Substitutions in a minibinder against an IraD/Gp25-like protein

The target is an IraD/Gp25-like domain-containing protein from Pseudoalteromonas, possibly a single domain of it.

Target sequence: MALYSDINQRDMFSNHLVTDEESVQQALFNLFNTNKGERIFHPEYGLDIEHLLFELMDDEVAFDLRNRIHAAIINFEPRVQIKQLNVDMDHDNYTYPVTLLYSIKGLSDRTFTFTDSLTTKTN

Starting minibinder sequence: GYKKITTKDKKKFKKLKKKVKKIAELVDEYSDDDGTVKFYRAKDKNGKRKIYYLTERKDDDDDDDDNRIYSLYYQD

Backbone model:
């Protein structure tokens, strides 16, 4: 059975997929821009990375940041299937560039990209 | 936030992993040149999702490839 492959080109289905992708992108943006404790009614929401940004920039901190981000996405955005998550170091700009490649579970095999940069607090 | 238990004792780490596996399921994993991590998910008594993750890294202060630093990260 060709379940839904023939409808991927319809305006209605394509508009639905774009709406779902926009919703997920907004949720990821909110997750990356909310420190834990900022939401009075949801104090656990956030990346829980702020203390790591006070440590000196190195590979071990980047690995810890990557793992904390991975855990936060699993916990707070279950629609996301992580395909690739990189946390790099930019020593010249005192940032950790973050690149996330993901798909949306149950809707599409397409890959979407989310990016951000985390600024160290030790410069 | 997350709390951390770190050890170089492989037997202690296996005991910690066994405790996590009793209450949580493996949901993702990742490896690179810096180390490996496995993510486990459980729900607490209120239905809130809890993520545990276990890491293994090479001990940078030791030339022996068999020496590793093991950590468990968990939420209170």
């Amino acid at each position: 059975m060709a379940l839904y492959s023939d409808i991927n080109q319809r305006d209605m289905f394509s508009n639905h997929l774009v709406t779902d992708e926009e919703s997920v992108q907004q949720a990821l943006f909110n997750l990356f821009n909310t420190n834990k404790g900022e939401r009075i009614f949801h104090p656990e929401y956030g990346l829980d990375i702020e203390h790591l940004l006070f440590e000196l920039m190195d590979d071990e901190v980047a690995f810890d940041l990557r793992n904390r981000i991975h855990a936060a996405i699993i916990n707070f955005e279950p629609r996301v299937q992580i395909k690739q998550l990189n946390v790099d170091m930019d020593h010249d700009n005192y940032t950790y560039p973050v690149t996330l490649l993901y798909s949306i579970k149950g809707l599409s095999d397409r890959t979407f990209t989310f990016t951000d940069s985390l600024t160290t607090k030790t410069n | 936030g997350y709390k951390k238990i770190t050890t170089k004792d492989k037997k202690k780490f296996k005991k910690l992993k066994k405790k996590v596996k009793k209450i949580a399921e493996l949901v993702d994993e990742y490896s690179d040149d810096d180390g490996t991590v496995k993510f486990y998910r459980a729900k607490d008594k209120n239905g809130k999702r809890k993520i545990y993750y276990l890491t293994e890294r090479k001990d940078d202060d030791d030339d022996d490839d068999d020496n590793r630093i093991y950590s468990l990260y968990y939420q209170d």

All structures and binding changes described here are computed predictions of each variant's interface, not measurements.

The first candidate carries Y2F, in a loop at the binder's N terminus, and predicted affinity is essentially unchanged. Binder Y2 hydrogen-bonds through its backbone to target D48 and rests against target R68. Phenylalanine does both and also reaches target A71, which binder I51 no longer touches, while binder R49 gains a hydrogen bond to the backbone of target N75. The tyrosine hydroxyl appears dispensable, and the starting design remains the running best.

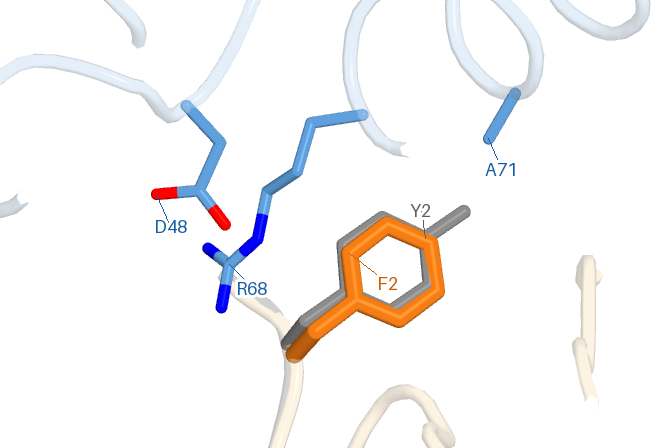
Binder Y2F beside target D48, R68 and A71, with the old side chain in gray, the new one in orange and target residues in blue. Throughout, dashed lines are the polar contacts of just the one model drawn; the text goes by what most predictions agree on, which may be fewer bonds.

D66N, in a binder loop, ranks about the same as the running best. Neither the aspartate nor the asparagine makes lasting contact with the target, so removing this charge probably has little bearing on the interface. The substitution is not kept.

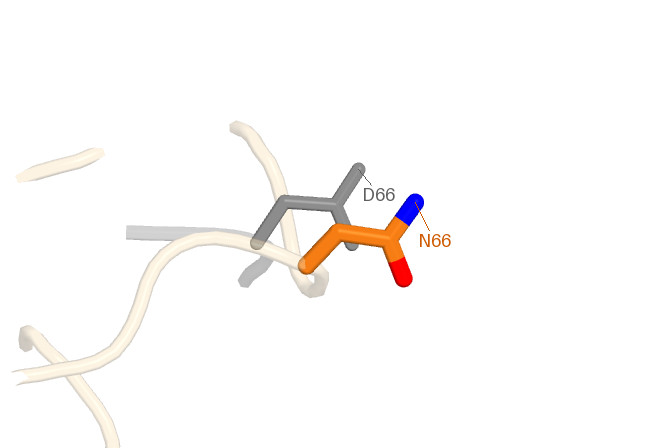
Binder D66N, with no target residue near enough to be drawn.

With Y2E, predicted affinity holds steady. The glutamate trades the tyrosine's contacts for a salt bridge to target R68, but it also sits near the negative charge of target D48, so attraction and repulsion may cancel. Elsewhere, binder R49 bonds to the backbone of target N75, binder Y53 leans on target R68, and binder Y73 loses its hydrogen bond to target D64. The running best stays as it is.

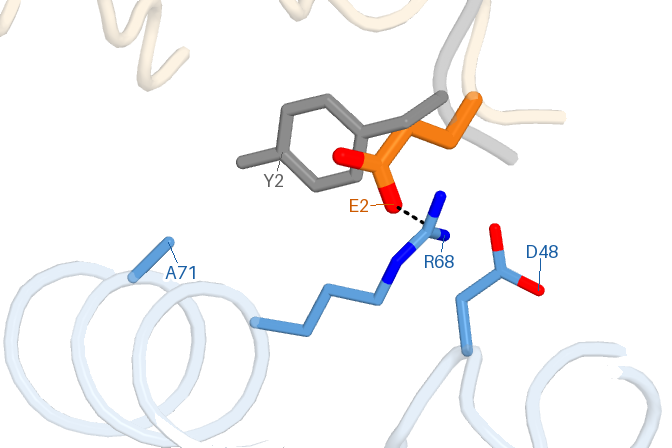
Binder Y2E with target D48, R68 and A71.

Y2Q is computed to be neutral and is set aside. Glutamine only grazes target D48 and R68, giving up the tyrosine's firmer hold. Binder R49 and Y73 change as they do with Y2E, and binder D60 comes near the like-charged target E60. Since aromatic, acidic and neutral polar residues fare alike at binder position 2, its contacts seem to contribute little.

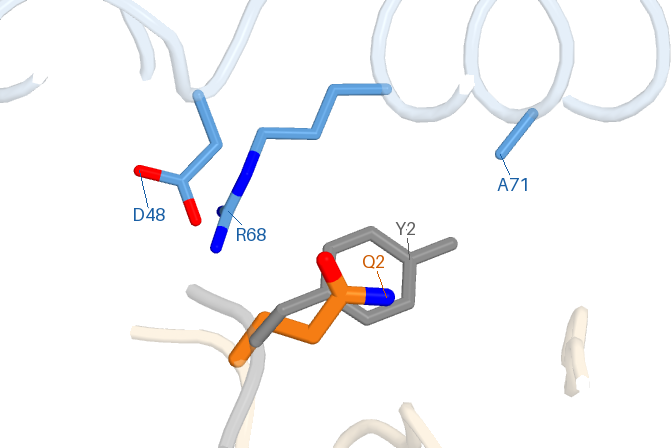
Binder Y2Q with target D48, R68 and A71.

The next candidate pairs Y30E with D32M, both on the binder's second strand, and it ranks worse. Binder Y30 lies against target R66, and the glutamate keeps that contact while adding a salt bridge. Methionine reaches target F63 and R66, where binder D32 had no stable partner. These apparent gains do not explain the decline. An exposed salt bridge may be a poor exchange for a broad ring against arginine, but either substitution could be responsible, and both are dropped.

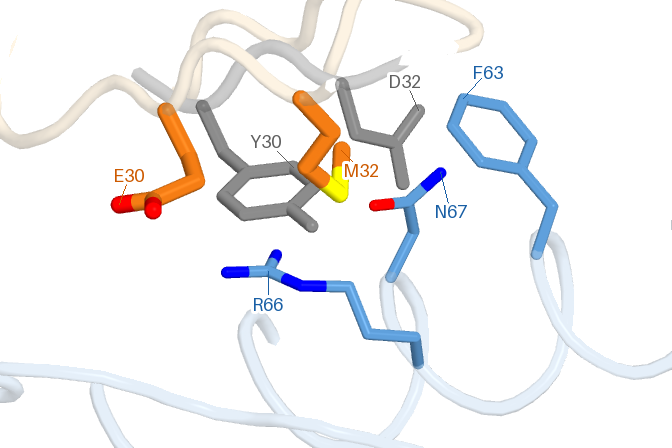
Binder Y30E and D32M with target F63, R66 and N67.

Y53E and R57W, together on the fourth strand, make predicted affinity fall sharply. In the running best, binder Y53 covers target N67 and A71 and hydrogen-bonds to R68, while binder R57 lies along target E60 and F63. The candidate cannot be placed reliably on the target, so there are no new contacts to read. Glutamate may put a charge where a ring covered the helix, and tryptophan brings bulk while removing a positive charge near an acidic residue. Their effects cannot be separated, and neither is kept.

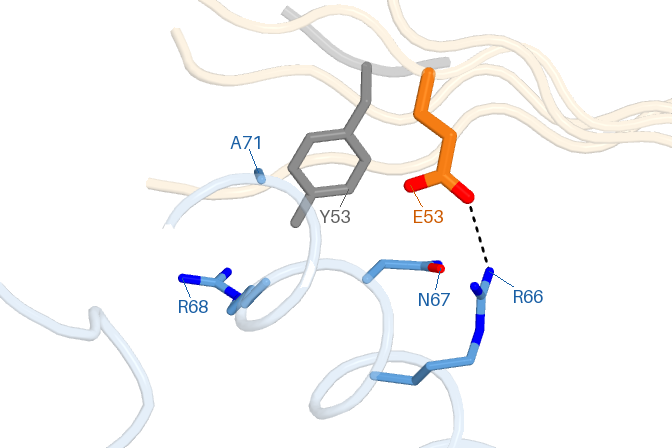
Binder Y53E with target R66, N67, R68 and A71.

Combining D60K in a binder loop with Y73H on the fifth strand raises predicted affinity. Binder D60 had no consistent contact, whereas lysine forms a salt bridge with target D59. Histidine merely brushes target D64, to which binder Y73 was hydrogen-bonded. Replacing an acid with a base near the target's acidic D59 and E60 is a plausible source of the gain, although neither substitution is tested alone. Both are carried forward in the new running best.

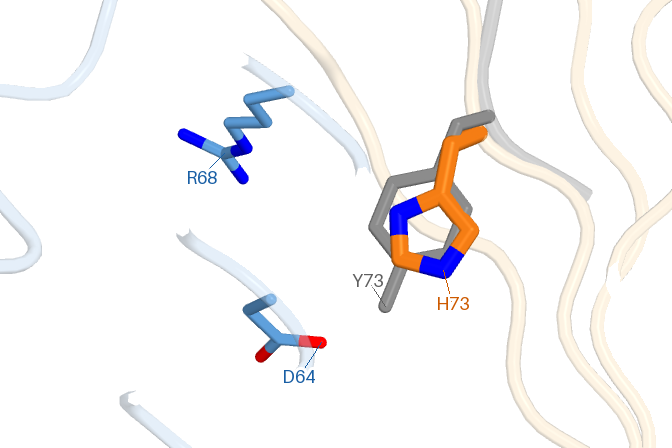
Binder Y73H with target D64 and R68.

K4V with Q75E leaves the ranking about where it is. On the binder's first strand, valine gives up the salt bridge from K4 to target D64. Near the C terminus, binder Q75 only skimmed target K36 and N75, and glutamate now pairs with that lysine. Binder V37 also gains contact with target F63, and binder Y2 loses its backbone bond to target D48. One salt bridge may offset the other, or neither may matter much. The pair is not adopted.

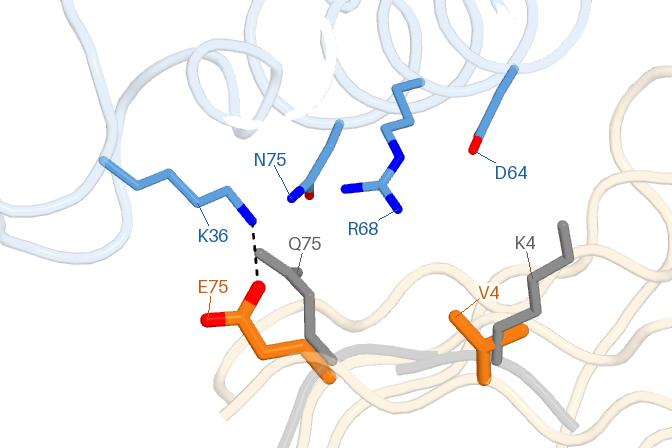
Binder Q75E and K4V with target K36, D64, R68 and N75.

Y2F, now made on the running best containing K60 and H73, produces no real change in predicted affinity. The ring keeps the tyrosine's contacts with target D48 and R68 and adds A71. Binder V27 meets target I74 and binder Y53 engages target R68, while binder I51 loses target A71 and I74, and binder K48 loses a salt bridge to target E44. Contacts seem to be redistributed without net benefit, and Y2 stays.

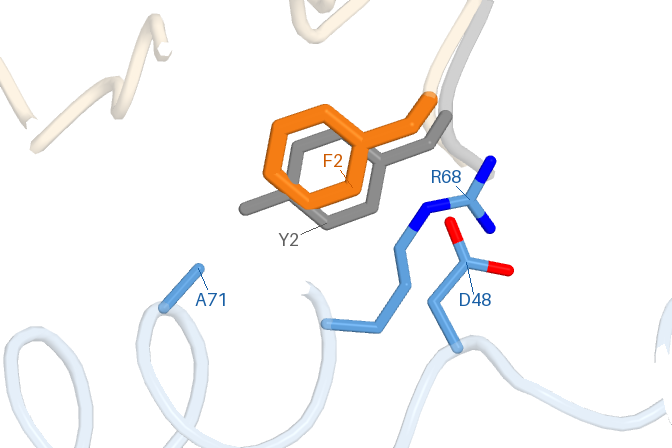
Binder Y2F with target D48, R68 and A71.

The candidate with Y30F and F39V is computed to be strongly unfavorable. Binder Y30 normally rests on target R66, and binder F39, on the third strand, spans target N67, H70, A71 and I74 along a helix face. The prediction gives no trustworthy arrangement for the new complex. Y30F removes only a hydroxyl, whereas F39V replaces a central ring with a short branched side chain, so lost coverage at position 39 is the likelier cause, though it is not isolated. Both are discarded.

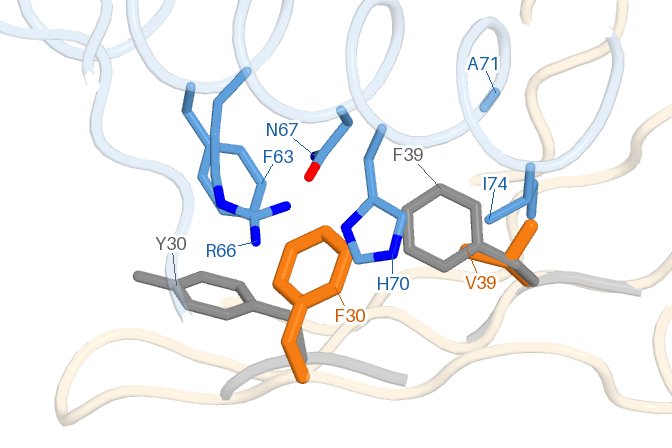
Binder F39V and Y30F, overlaid on the earlier design's pose, with target F63, R66, N67, H70, A71 and I74.

G1S at the N terminus and R41M on the third strand together rank better. Binder position 1 has only glancing contact with target D48 before and after, and the same is true of binder position 41 with target I74. Binder V27 gains contact with target I74, and binder Y53 hydrogen-bonds to target R68, but both changes also accompanied the preceding Y2F candidate without benefit. The contacts therefore leave this gain unexplained. Both substitutions join the running best.

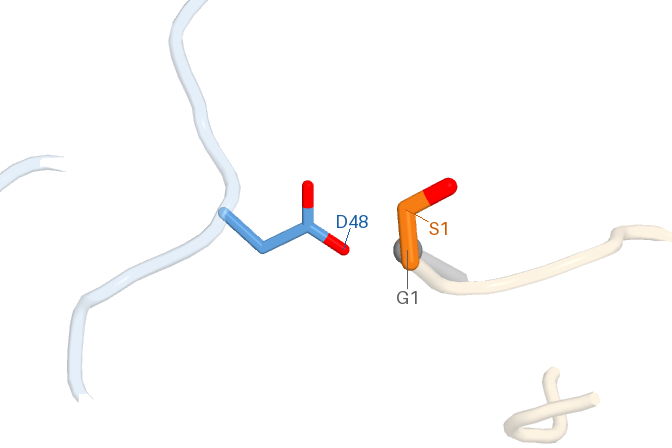
Binder G1S beside target D48.

Predicted affinity rises with D34E, a single substitution in the loop between the second and third strands. Binder D34 sat near the like charge of target D59. Glutamate is just as acidic, but it settles against target D59 and F63. Around it, binder D32 meets target F63, binder D28 lies against target H70, and binder R57 forms a salt bridge with target E60, while binder K60 loses its bridge to target D59. A closer fit around F63 probably outweighs the remaining repulsion. This candidate becomes the running best.

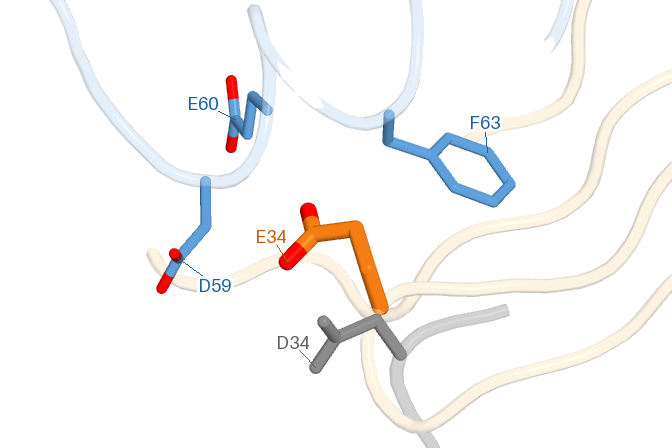
Binder D34E with target D59, E60 and F63.

F39L combined with Y53F ranks far worse. Binder F39 and Y53 share target N67 and A71, with F39 extending to H70 and I74 and Y53 bonding to R68. Once both are changed, no dependable binding geometry is predicted. Leucine keeps the hydrophobic character but lacks the flat ring, and phenylalanine keeps the ring but lacks the hydroxyl. Together with the F39V candidate, this suggests that position 39 needs aromatic shape, although Y53F could contribute. Neither is retained.

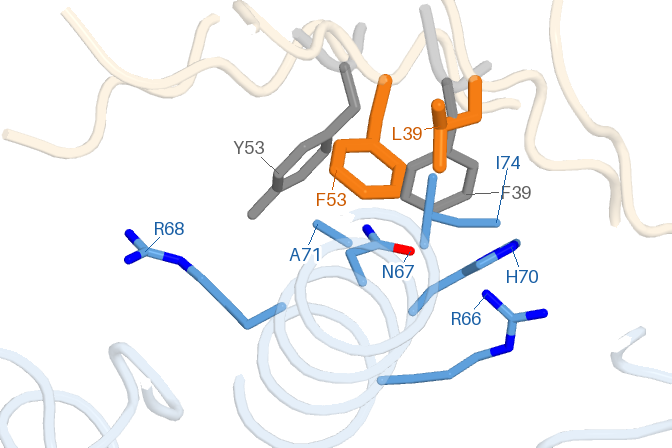
Binder F39L and Y53F with target R66, N67, R68, H70, A71 and I74.

For Y2Q with R49T, predicted affinity stays level. Glutamine still touches target R68 but lacks the backbone bond to target D48. On the fourth strand, threonine stays against target N75 without the hydrogen bond that binder R49 made to its backbone. Binder Y53 also loses its bond to target R68. All these hydrogen bonds thus appear expendable, which further points to F39L as the main problem in the previous candidate. The running best is unchanged.

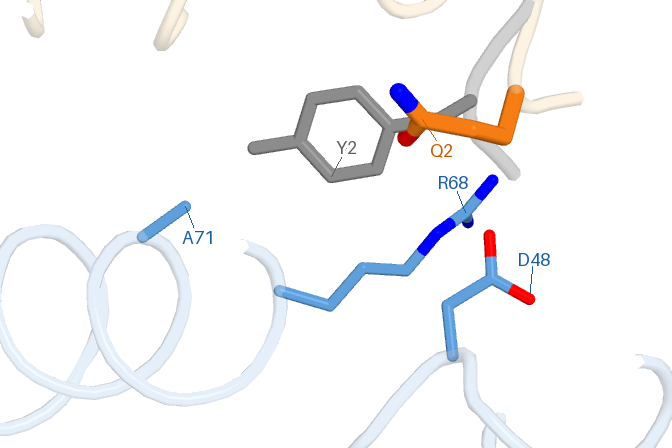
Binder Y2Q with target D48, R68 and A71.

D28E and E34N together are computed to make little difference. On the second strand, glutamate preserves the hydrogen bond and close contact between binder D28 and target H70, and it extends to target I74. Asparagine at binder position 34 keeps the contacts with target D59 and F63 without the repulsion, and binder K60 regains its salt bridge to target D59. Since asparagine is about the size of the original aspartate, making these contacts may matter more than length itself. The pair is not carried forward.

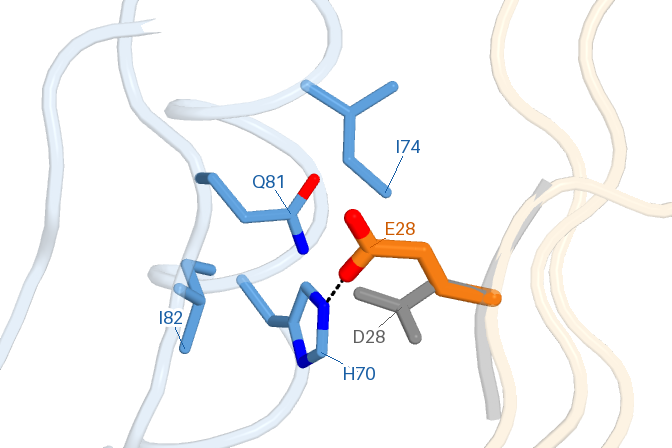
Binder D28E with target H70, I74, Q81 and I82.

D28Y with H73Y brings a large fall in predicted affinity. Tyrosine at binder position 28 still touches target H70 but loses the hydrogen bond, and binder V27 loses contact with target I74. Binder position 73 stays marginal, with histidine grazing target R68 and tyrosine grazing D64 and R68. A bulky ring may fit poorly where aspartate and glutamate both bond to H70. However, H73Y also reverses part of an earlier favorable pair, so the cause is uncertain. Both are rejected.

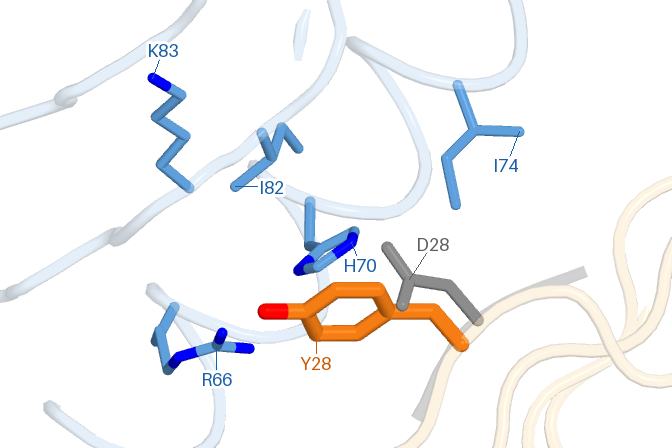
Binder D28Y with target R66, H70, I74, I82 and K83.

The best design overall is the one reached with D34E, carrying G1S, D34E, R41M, D60K and Y73H. It ranks far better than the starting design, and its interface is predicted with confidence.

Final sequence: SYKKITTKDKKKFKKLKKKVKKIAELVDEYSDDEGTVKFYMAKDKNGKRKIYYLTERKDKDDDDDDNRIYSLHYQD

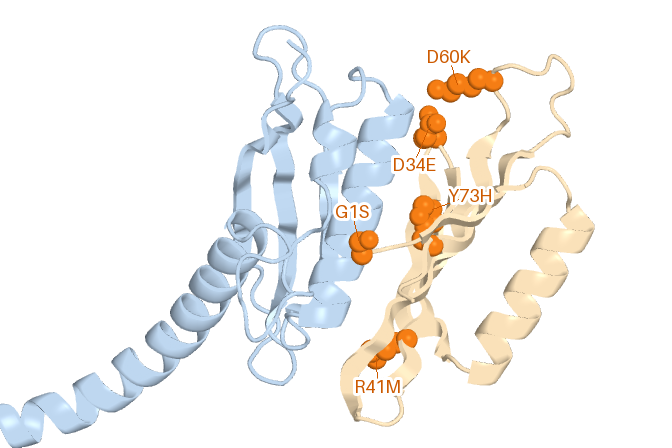
The final complex, with the target in pale blue, the binder in pale orange and the side chains that differ from the start as orange spheres.

Against this target, the predictions favor a binder sheet laid along the helical stretch from D59 to N75. At the center, they favor the rings of binder F39 and Y53 over target N67 and A71, supported by binder V37 on target N67 and binder V27 and I51 on target I74. Binder position 28 appears to suit an acid that hydrogen-bonds to target H70, and binder Y30 supplies a ring against target R66 and F63. Near the helix's start, the predictions favor surrounding target F63 with binder D32, T55, R57 and a glutamate, or possibly asparagine, at position 34. Basic residues at binder positions 57 and 60 suit the target's acidic D59 and E60, while binder position 2 is permissive and positions 49 and 66 tolerate the changes tried.

The changes to avoid, all inferred from paired substitutions, are shrinking binder F39, putting an acid in place of binder Y30 or Y53, and introducing large rings at binder positions 28 or 57. An added salt bridge is no guarantee of higher predicted affinity, and the predictions favor preserving the central aromatic coverage while refining the fit at its edges.